# Mutating a nanobody against an Erwinia DinI-like protein

The target, a DinI-like family protein from Erwinia: MLLDVTINKESGLGKEKLQAFEAELHRQVIAVFPATKISVHESIESGFEMAGFTLESDRHALTRILQTTMQTFQIPY

The starting binder, a 122-residue nanobody: QVQLQESGGGLVQAGGSLRLSCAVSGSIATIEEMDWYRQAPGKQRELVASLDYMFVKYYADSVKGRFTITRDNAKNTVYLQMNSLKPEDTAVYYCHASEDLTPSPDDDNSYWGQGTQVTVSS

The predicted pose of the binder on its target:
């Protein structure tokens, strides 16, 4: 199972805030989905993709975790 | 109430491409996820791709790398770009919308289109 998060470079996060976001996202995701690999990186386009989550309820839970963590770090989406 | 109308299906040779469209109308502000499902004869309906309110995408393993889901908010339309089509992609494709991702799993908040046939010949 995989969650790939691409943050828009123009969000102005800086390296330390991005690393803190990745660490917090990882902590929250693995508390619910322990086998999930998480990748966070920056690009000119934002984007989010999950793989291997065949249950609808699992995908919805993951989206809520992503939303909450982005709100905590004040990342626009 | 939400209405969904699919288009773009048809007959195509293996290796070809099609783009499906799903026009969304009605009370669209409450929609939290848009999906493409497909159903081949004698098989269960299966999720192909989804795109939610966070713009998080999901693809079934059988289509990953070949299919792309996108949304045009100005047109209230969701697309499924299908490349490198195979005979096993032959199915009726359905657009589906959900109003609520969390809490109870009640289907009263989900909407289906009528379906569009995709046929891939060898």
């Amino acid at each position: 199972m995989l969650l790939d998060v691409t943050i828009n470079k123009e969000s102005g996060l800086g390296k330390e805030k991005l690393q803190a976001f990745e660490a917090e996202l990882h902590r929250q995701v693995i508390a619910v989905f322990p086998a999930t690999k998480i990748s966070v990186h920056e690009s000119i386009e934002s984007g989010f993709e999950m793989a291997g989550f065949t249950l609808e309820s699992d995908r919805h839970a993951l989206t809520r975790i992503l939303q909450t963590t982005m709100q905590t770090f004040q990342i626009p989406y | 109430q939400v209405q969904l109308q699919e288009s773009g299906g048809g007959l195509v040779q293996a290796g070809g491409s099609l783009r499906l469209s799903c026009a969304v109308s009605g009370s669209i502000a409450t929609i939290e996820e848009m999906d493409w499902y497909r159903q081949a004869p004698g098989k269960q309906r299966e999720l192909v791709a989804s795109l939610d309110y966070m713009f998080v995408k999901y693809y079934a393993d059988s289509v990953k790398g070949r299919f792309t889901i996108t949304r045009d908010n100005a047109k209230n339309t969701v697309y499924l770009q299908m490349n490198s089509l195979k005979p096993e992609d032959t199915a009726v494709y359905y657009c589906h919308a959900s109003e609520d991702l969390t809490p109870s799993p009640d289907d009263d908040n989900s909407y289906w289109g009528q379906g569009t046939q995709v046929t891939v010949s060898s």

Numbering is sequential along each chain, not by an antibody scheme. The site combines a helical face (target E56 to M70), a strand (F48 to A51) and nearby loop residues. The nanobody's CDR2 pairs with the strand and leans against the helix, while CDR1 and CDR3 reach target H60.

All structures and binding effects here are a prediction model's estimates, not measurements. Mutations are always in the binder, and each mutant is built from and compared with the current lead, initially the starting sequence.

## S50K

Problem: Would S50K be predicted to engage the target better than the current lead?

Solution: No, the lead is predicted to bind far better. Binder S50 in CDR2 only grazes target R59, and the mutant has no reliably modelled complex. A long, positive lysine may crowd and repel that arginine.

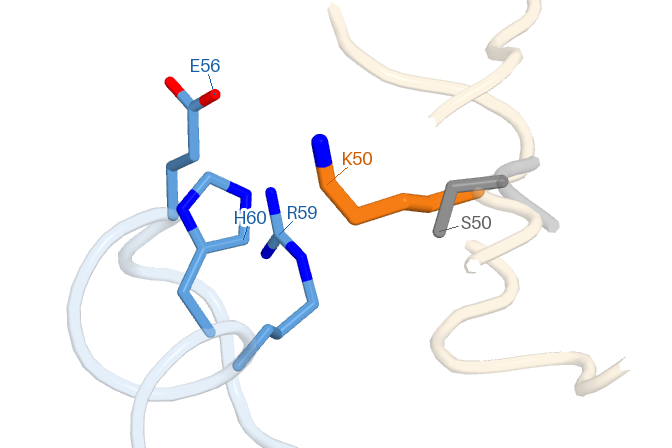
S50K overlaid on the lead's pose near target E56, R59 and H60, with the old side chain gray, the new one orange and target residues blue. These views use one predicted model apiece and draw its polar contacts as dashes; the description keeps to bonds found in a majority of the models.

## V56I

Problem: Is predicted binding diminished in V56I?

Solution: Yes, greatly. Binder V56 in CDR2 nestles against target F48 and M50. Isoleucine adds just one carbon, yet the model can no longer place the binder confidently, suggesting that this hydrophobic spot is sensitive to shape.

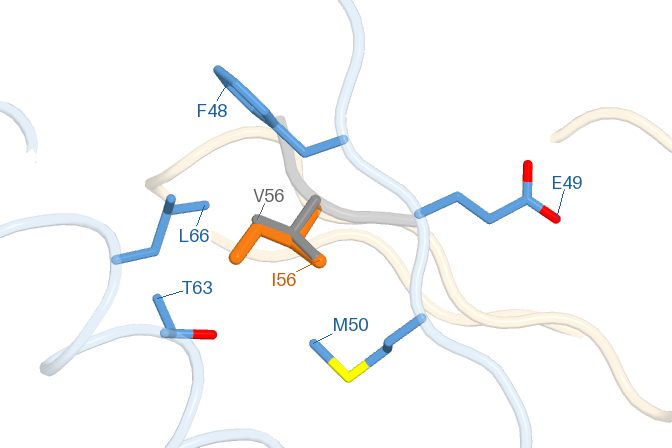
V56I with target F48, E49, M50, T63 and L66.

## D52H+Y58T

Problem: Suppose D52H+Y58T were present. Would the binder be expected to become poorer?

Solution: Yes, much poorer in the prediction. In CDR2, D52 hydrogen-bonds to target T63, and Y58 rests against target M50, F53 and R59. No dependable complex emerges. Histidine changes the hydrogen-bonding geometry and threonine removes a broad ring; either could be responsible.

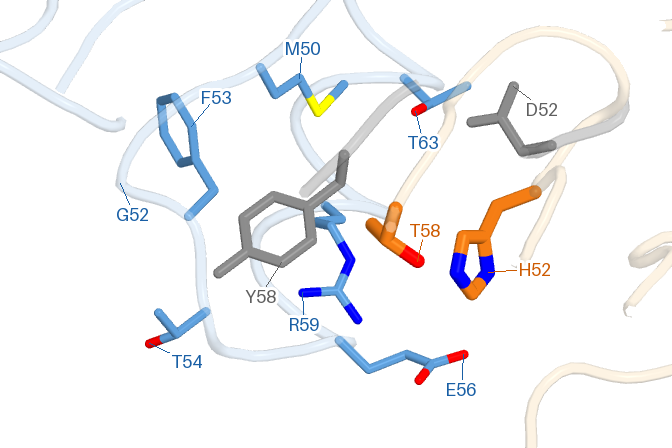
D52H+Y58T with target M50, F53, R59, T63 and neighbors.

## Y53N+L101W

Problem: Is modelled binding preserved, improved or reduced following Y53N+L101W?

Solution: Sharply reduced. Binder Y53 in CDR2 lies against target T63 and Q67, hydrogen-bonding to the latter. L101 in CDR3 contacts target H60, including through a backbone hydrogen bond. The mutant's placement is uncertain. Asparagine may be too short, tryptophan too bulky, or both.

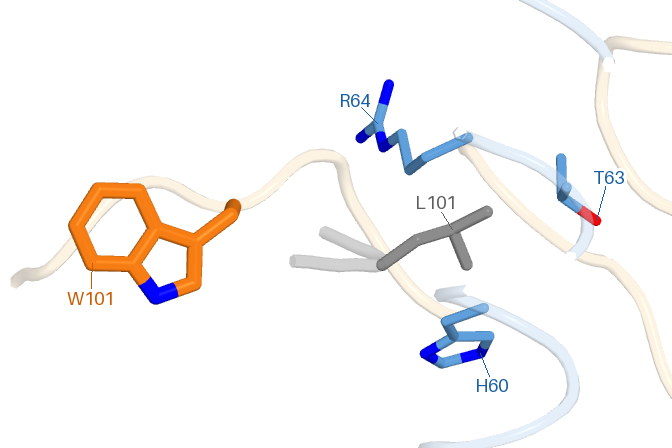
L101W overlaid on the lead's pose, with target H60, T63 and R64.

## E32K+Y59R

Problem: Is E32K+Y59R predicted to bind more tightly or more loosely than the current lead?

Solution: Far more loosely, with no credible docking. Binder E32 in CDR1 has no stable target contact, while Y59 in CDR2 rests on target E49. Arginine might seem a natural partner for that glutamate, but it sacrifices the ring and adds positive charge near binder K64, which already pairs with E49. The two mutations' effects cannot be separated.

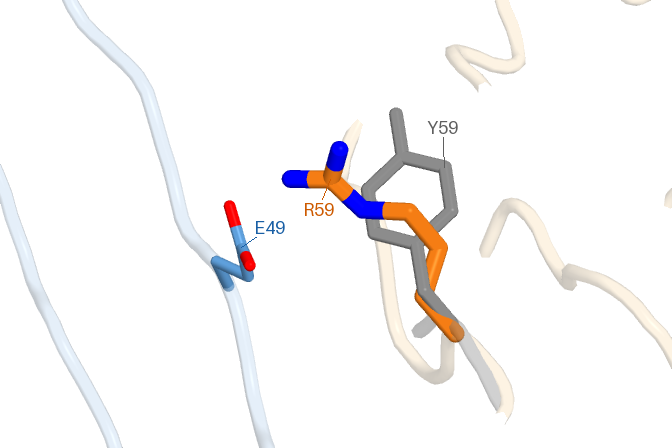
Y59R overlaid on the lead's pose, with target E49.

## E33R

Problem: Would the model prefer E33R over the current lead for engaging the target?

Solution: No, it strongly favors the lead. Binder E33 in CDR1 hydrogen-bonds to target H60 but sits near the like-charged E56. Reversing the charge looks attractive, yet leaves no trustworthy complex. Target R59 and H60 may make this patch better suited to an acid than E56 alone suggests.

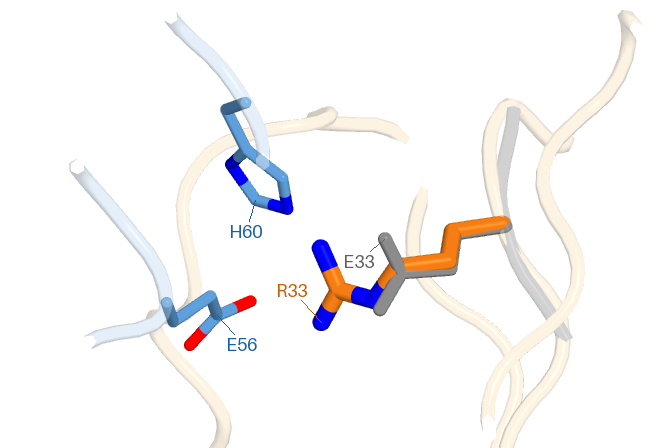
E33R overlaid on the lead's pose, with target E56 and H60.

## Y58F+Y59S+D100T

Problem: Is computed binding diminished in Y58F+Y59S+D100T?

Solution: Yes, severely, and the binding arrangement becomes uncertain. Binder Y58 loses only its hydroxyl, Y59 loses the ring that lies on target E49, and D100 in CDR3 has no consistent contact to lose. Removing that ring is a plausible cause, though it is not tested alone.

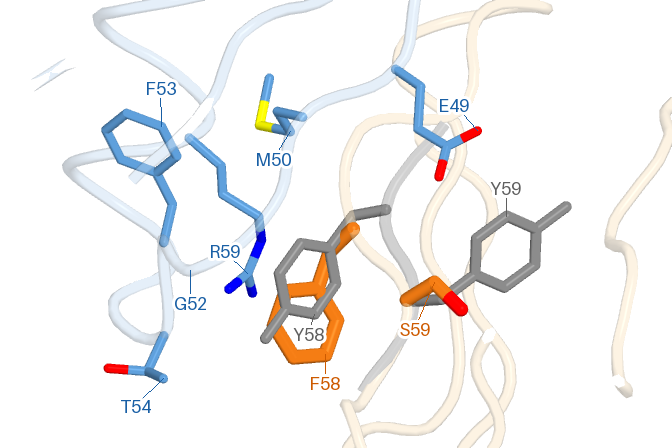
Y58F+Y59S overlaid on the lead's pose, with target E49, M50, F53, R59 and neighbors.

## S98G

Problem: Suppose S98G were present. Would predicted binding become poorer?

Solution: No, it becomes better. Neither serine nor glycine at this CDR3 position holds a steady target contact, so contacts do not explain the gain. Glycine may let the loop settle more comfortably. This mutant becomes the current lead.

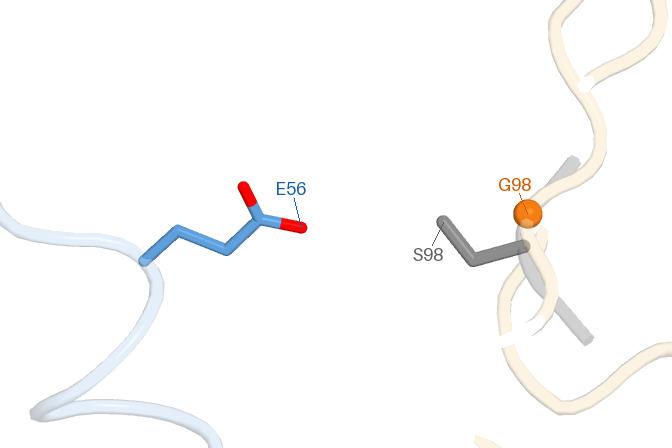
S98G with target E56.

## V56I+K57R+D100K

Problem: Is predicted binding preserved, improved or reduced following V56I+K57R+D100K?

Solution: Greatly reduced, with no convincing complex. Binder K57 pairs with target F48 and M50 through backbone hydrogen bonds, which arginine could also make, and D100 now just brushes target H60. V56I, already damaging alone, may account for the loss.

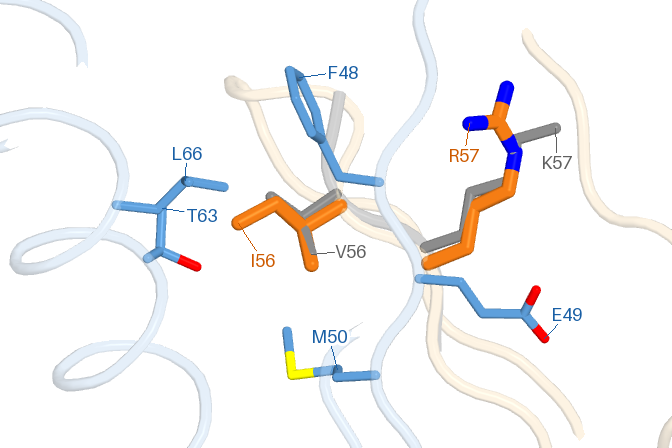
V56I+K57R with target F48, E49, M50, T63 and L66.

## F55G+P105K

Problem: Should F55G+P105K bind more tightly or more loosely than the current lead?

Solution: More tightly, the model predicts. Binder position 55 in CDR2 only skims target F48 before and after, and position 105 in CDR3 makes no lasting contact either way. Contacts offer no explanation, although glycine might ease the CDR2 turn, or losing proline might relax CDR3. Both mutations join S98G in the current lead.

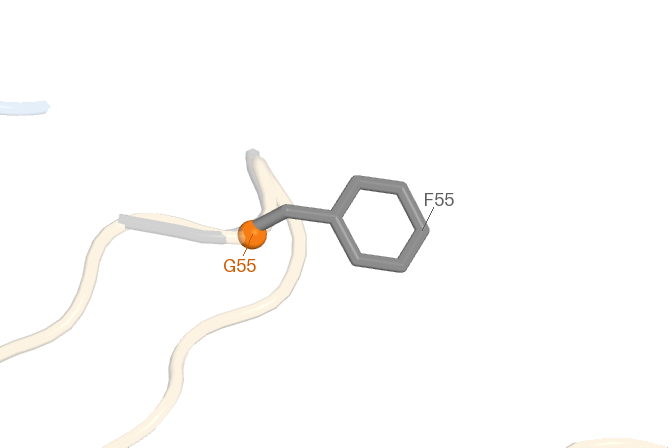
F55G, with no target residue close enough to be drawn.

## E32V+L101E+P103L

Problem: Would E32V+L101E+P103L be preferred over the current lead for engaging the target?

Solution: Yes, it is predicted to bind better. Binder V32 sits against target H60, where E32 had no stable contact. E101 replaces leucine's packing and backbone bond with a hydrogen bond to H60 and a salt bridge to target R64. L103 in CDR3, like the proline, makes no steady contact.

Binder E33 also trades its hydrogen bond to H60 for packing and gains a salt bridge to target R59, though binder D35 now lies near the like-charged target E56. Pairing acids with the helix's arginines plausibly helps, but no single mutation can be credited. All three are carried forward.

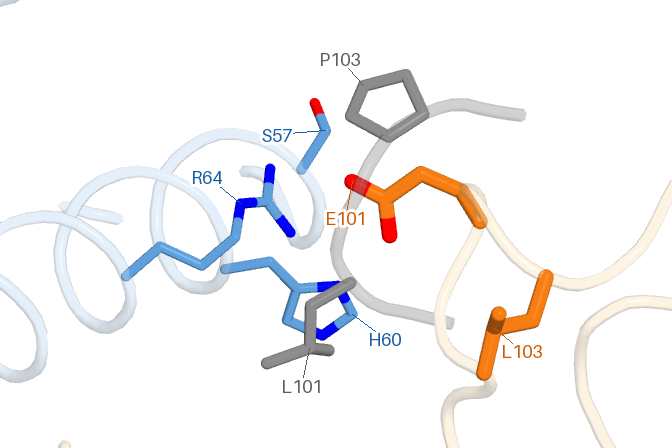
L101E+P103L with target S57, H60 and R64, the old binder overlaid on the new pose.

## Y53W+G55E+D100L

Problem: Is binding expected to be diminished in Y53W+G55E+D100L?

Solution: Yes, markedly; the model finds no secure placement. Tryptophan may not reproduce binder Y53's fit against target T63 and Q67 or its hydrogen bond. G55 and D100 only graze target F48 and R64, respectively, but replacing them removes flexibility and a potentially useful negative charge. Any of these could contribute.

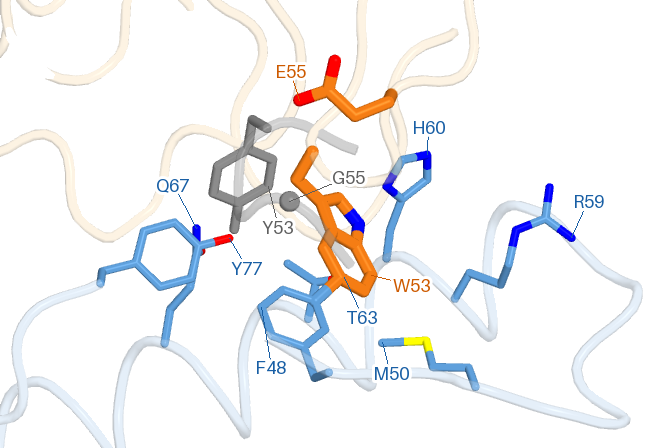
Y53W+G55E with target F48, T63, Q67 and neighbors.

## E33F+H96N+E101K

Problem: Suppose E33F+H96N+E101K were present. Would the model rate it a poorer binder?

Solution: Yes, a far poorer one, and the binder shifts on the target. F33 lies against target E56 and H60 but cannot keep the salt bridge to R59. K101 loses the bonds to target H60 and R64, merely brushing S57 and H60. N96 in CDR3 gives up histidine's faint contact with E56, and binder V32 leaves H60. Losing both salt bridges is a likely cause.

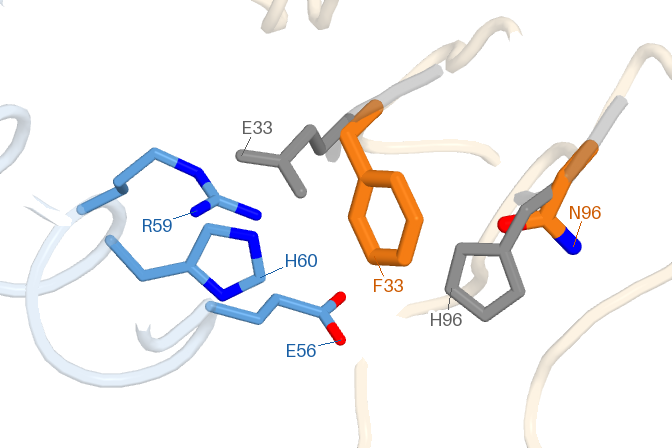
E33F+H96N with target E56, R59 and H60.

## G55L+Y58S+G98N

Problem: Is computed binding preserved, improved or reduced following G55L+Y58S+G98N?

Solution: Heavily reduced. Binder Y58 covers target M50, G52 and F53 in the lead, whereas serine makes only glancing contacts. L55 still just skims target F48. N98 gains packing and a hydrogen bond with target E56, but binder V32 and E33 lose their packing against H60. The new bond apparently cannot offset the missing ring, the lost glycines or the loosened CDR1.

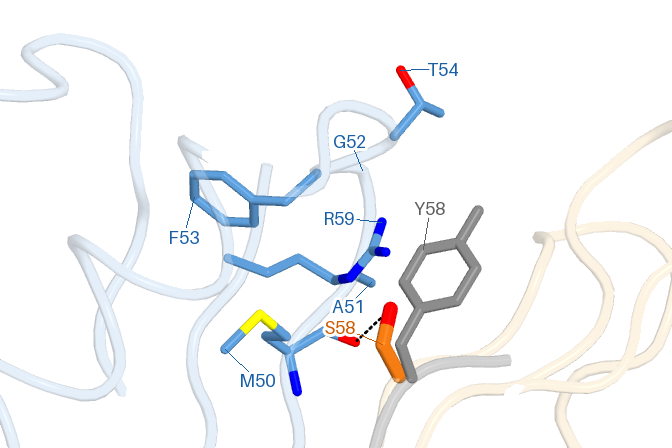
Y58S with target M50, G52, F53, R59 and neighbors.

## E33Q+Y53T+Y59R

Problem: Does the model expect E33Q+Y53T+Y59R to bind more tightly or more loosely than the current lead?

Solution: Much more loosely, with no reliable complex. Glutamine keeps binder E33's size but lacks the charge that pairs with target R59. The other mutations remove the rings lying against target T63 and Q67, and against E49. Each loss could matter.

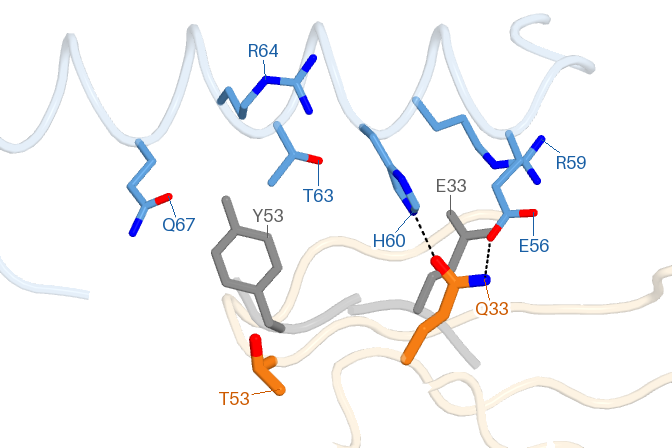
E33Q+Y53T with target R59, H60, T63, Q67 and neighbors.

## V56L+K57V+E101N

Problem: Would V56L+K57V+E101N be predicted to engage the target better than the current lead?

Solution: No, the lead is predicted to bind better. Unlike isoleucine, binder L56 is accommodated, reaching target E49, L62 and T63 as well as F48 and M50. V57 keeps the backbone pairing and touches E49, and binder Y58 adds contact with target T54. However, N101 loses the bonds to target H60 and R64, and binder E33 no longer rests against H60. These losses may outweigh the extra packing.

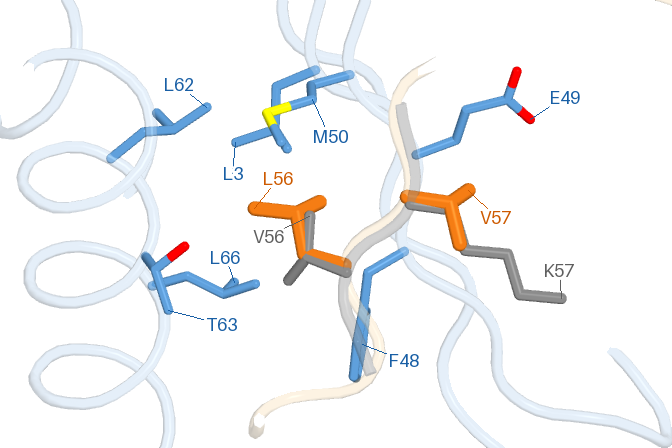
V56L+K57V with target F48, E49, M50, L62, T63 and neighbors.

## What the target wants from a binder

The best design carries E32V+F55G+S98G+L101E+P103L+P105K and is predicted to bind far better than the start, with a confidently modelled interface.

Its sequence: QVQLQESGGGLVQAGGSLRLSCAVSGSIATIVEMDWYRQAPGKQRELVASLDYMGVKYYADSVKGRFTITRDNAKNTVYLQMNSLKPEDTAVYYCHAGEDETLSKDDDNSYWGQGTQVTVSS

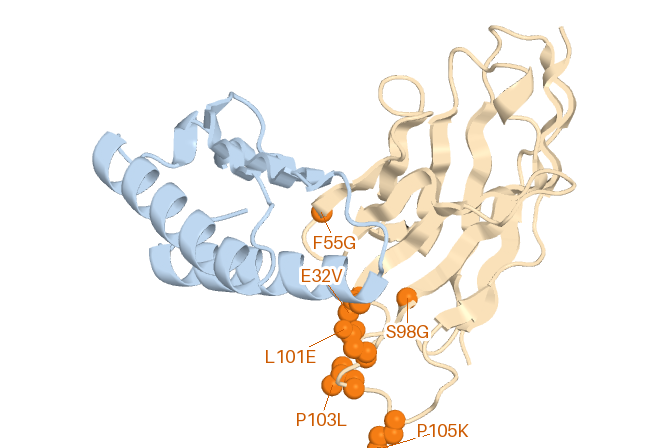
The final complex, with the target pale blue, the binder pale orange and side chains that differ from the start as orange spheres.

The predictions favor an intact CDR2 core: backbone pairing from binder position 57 to target F48 and M50, a compact valine at 56, and tyrosines at 53, 58 and 59. Binder D52 hydrogen-bonds to target T63, while M54, never varied, contacts T63, L66, Q67 and Y77. Framework K64, also untested, forms a salt bridge with target E49.

Along the helix, they favor glutamates at binder 33 and 101, facing target R59 and R64, with a small hydrophobic residue at 32 beside H60. Glycine is favored at 98 and possibly at 55. Several of these preferences rest on combined mutations.

The predictions argue against lysine at 50, isoleucine at 56, shrinking the CDR2 tyrosines, and neutralizing or reversing the two glutamates, even though target E56 lies near one of them.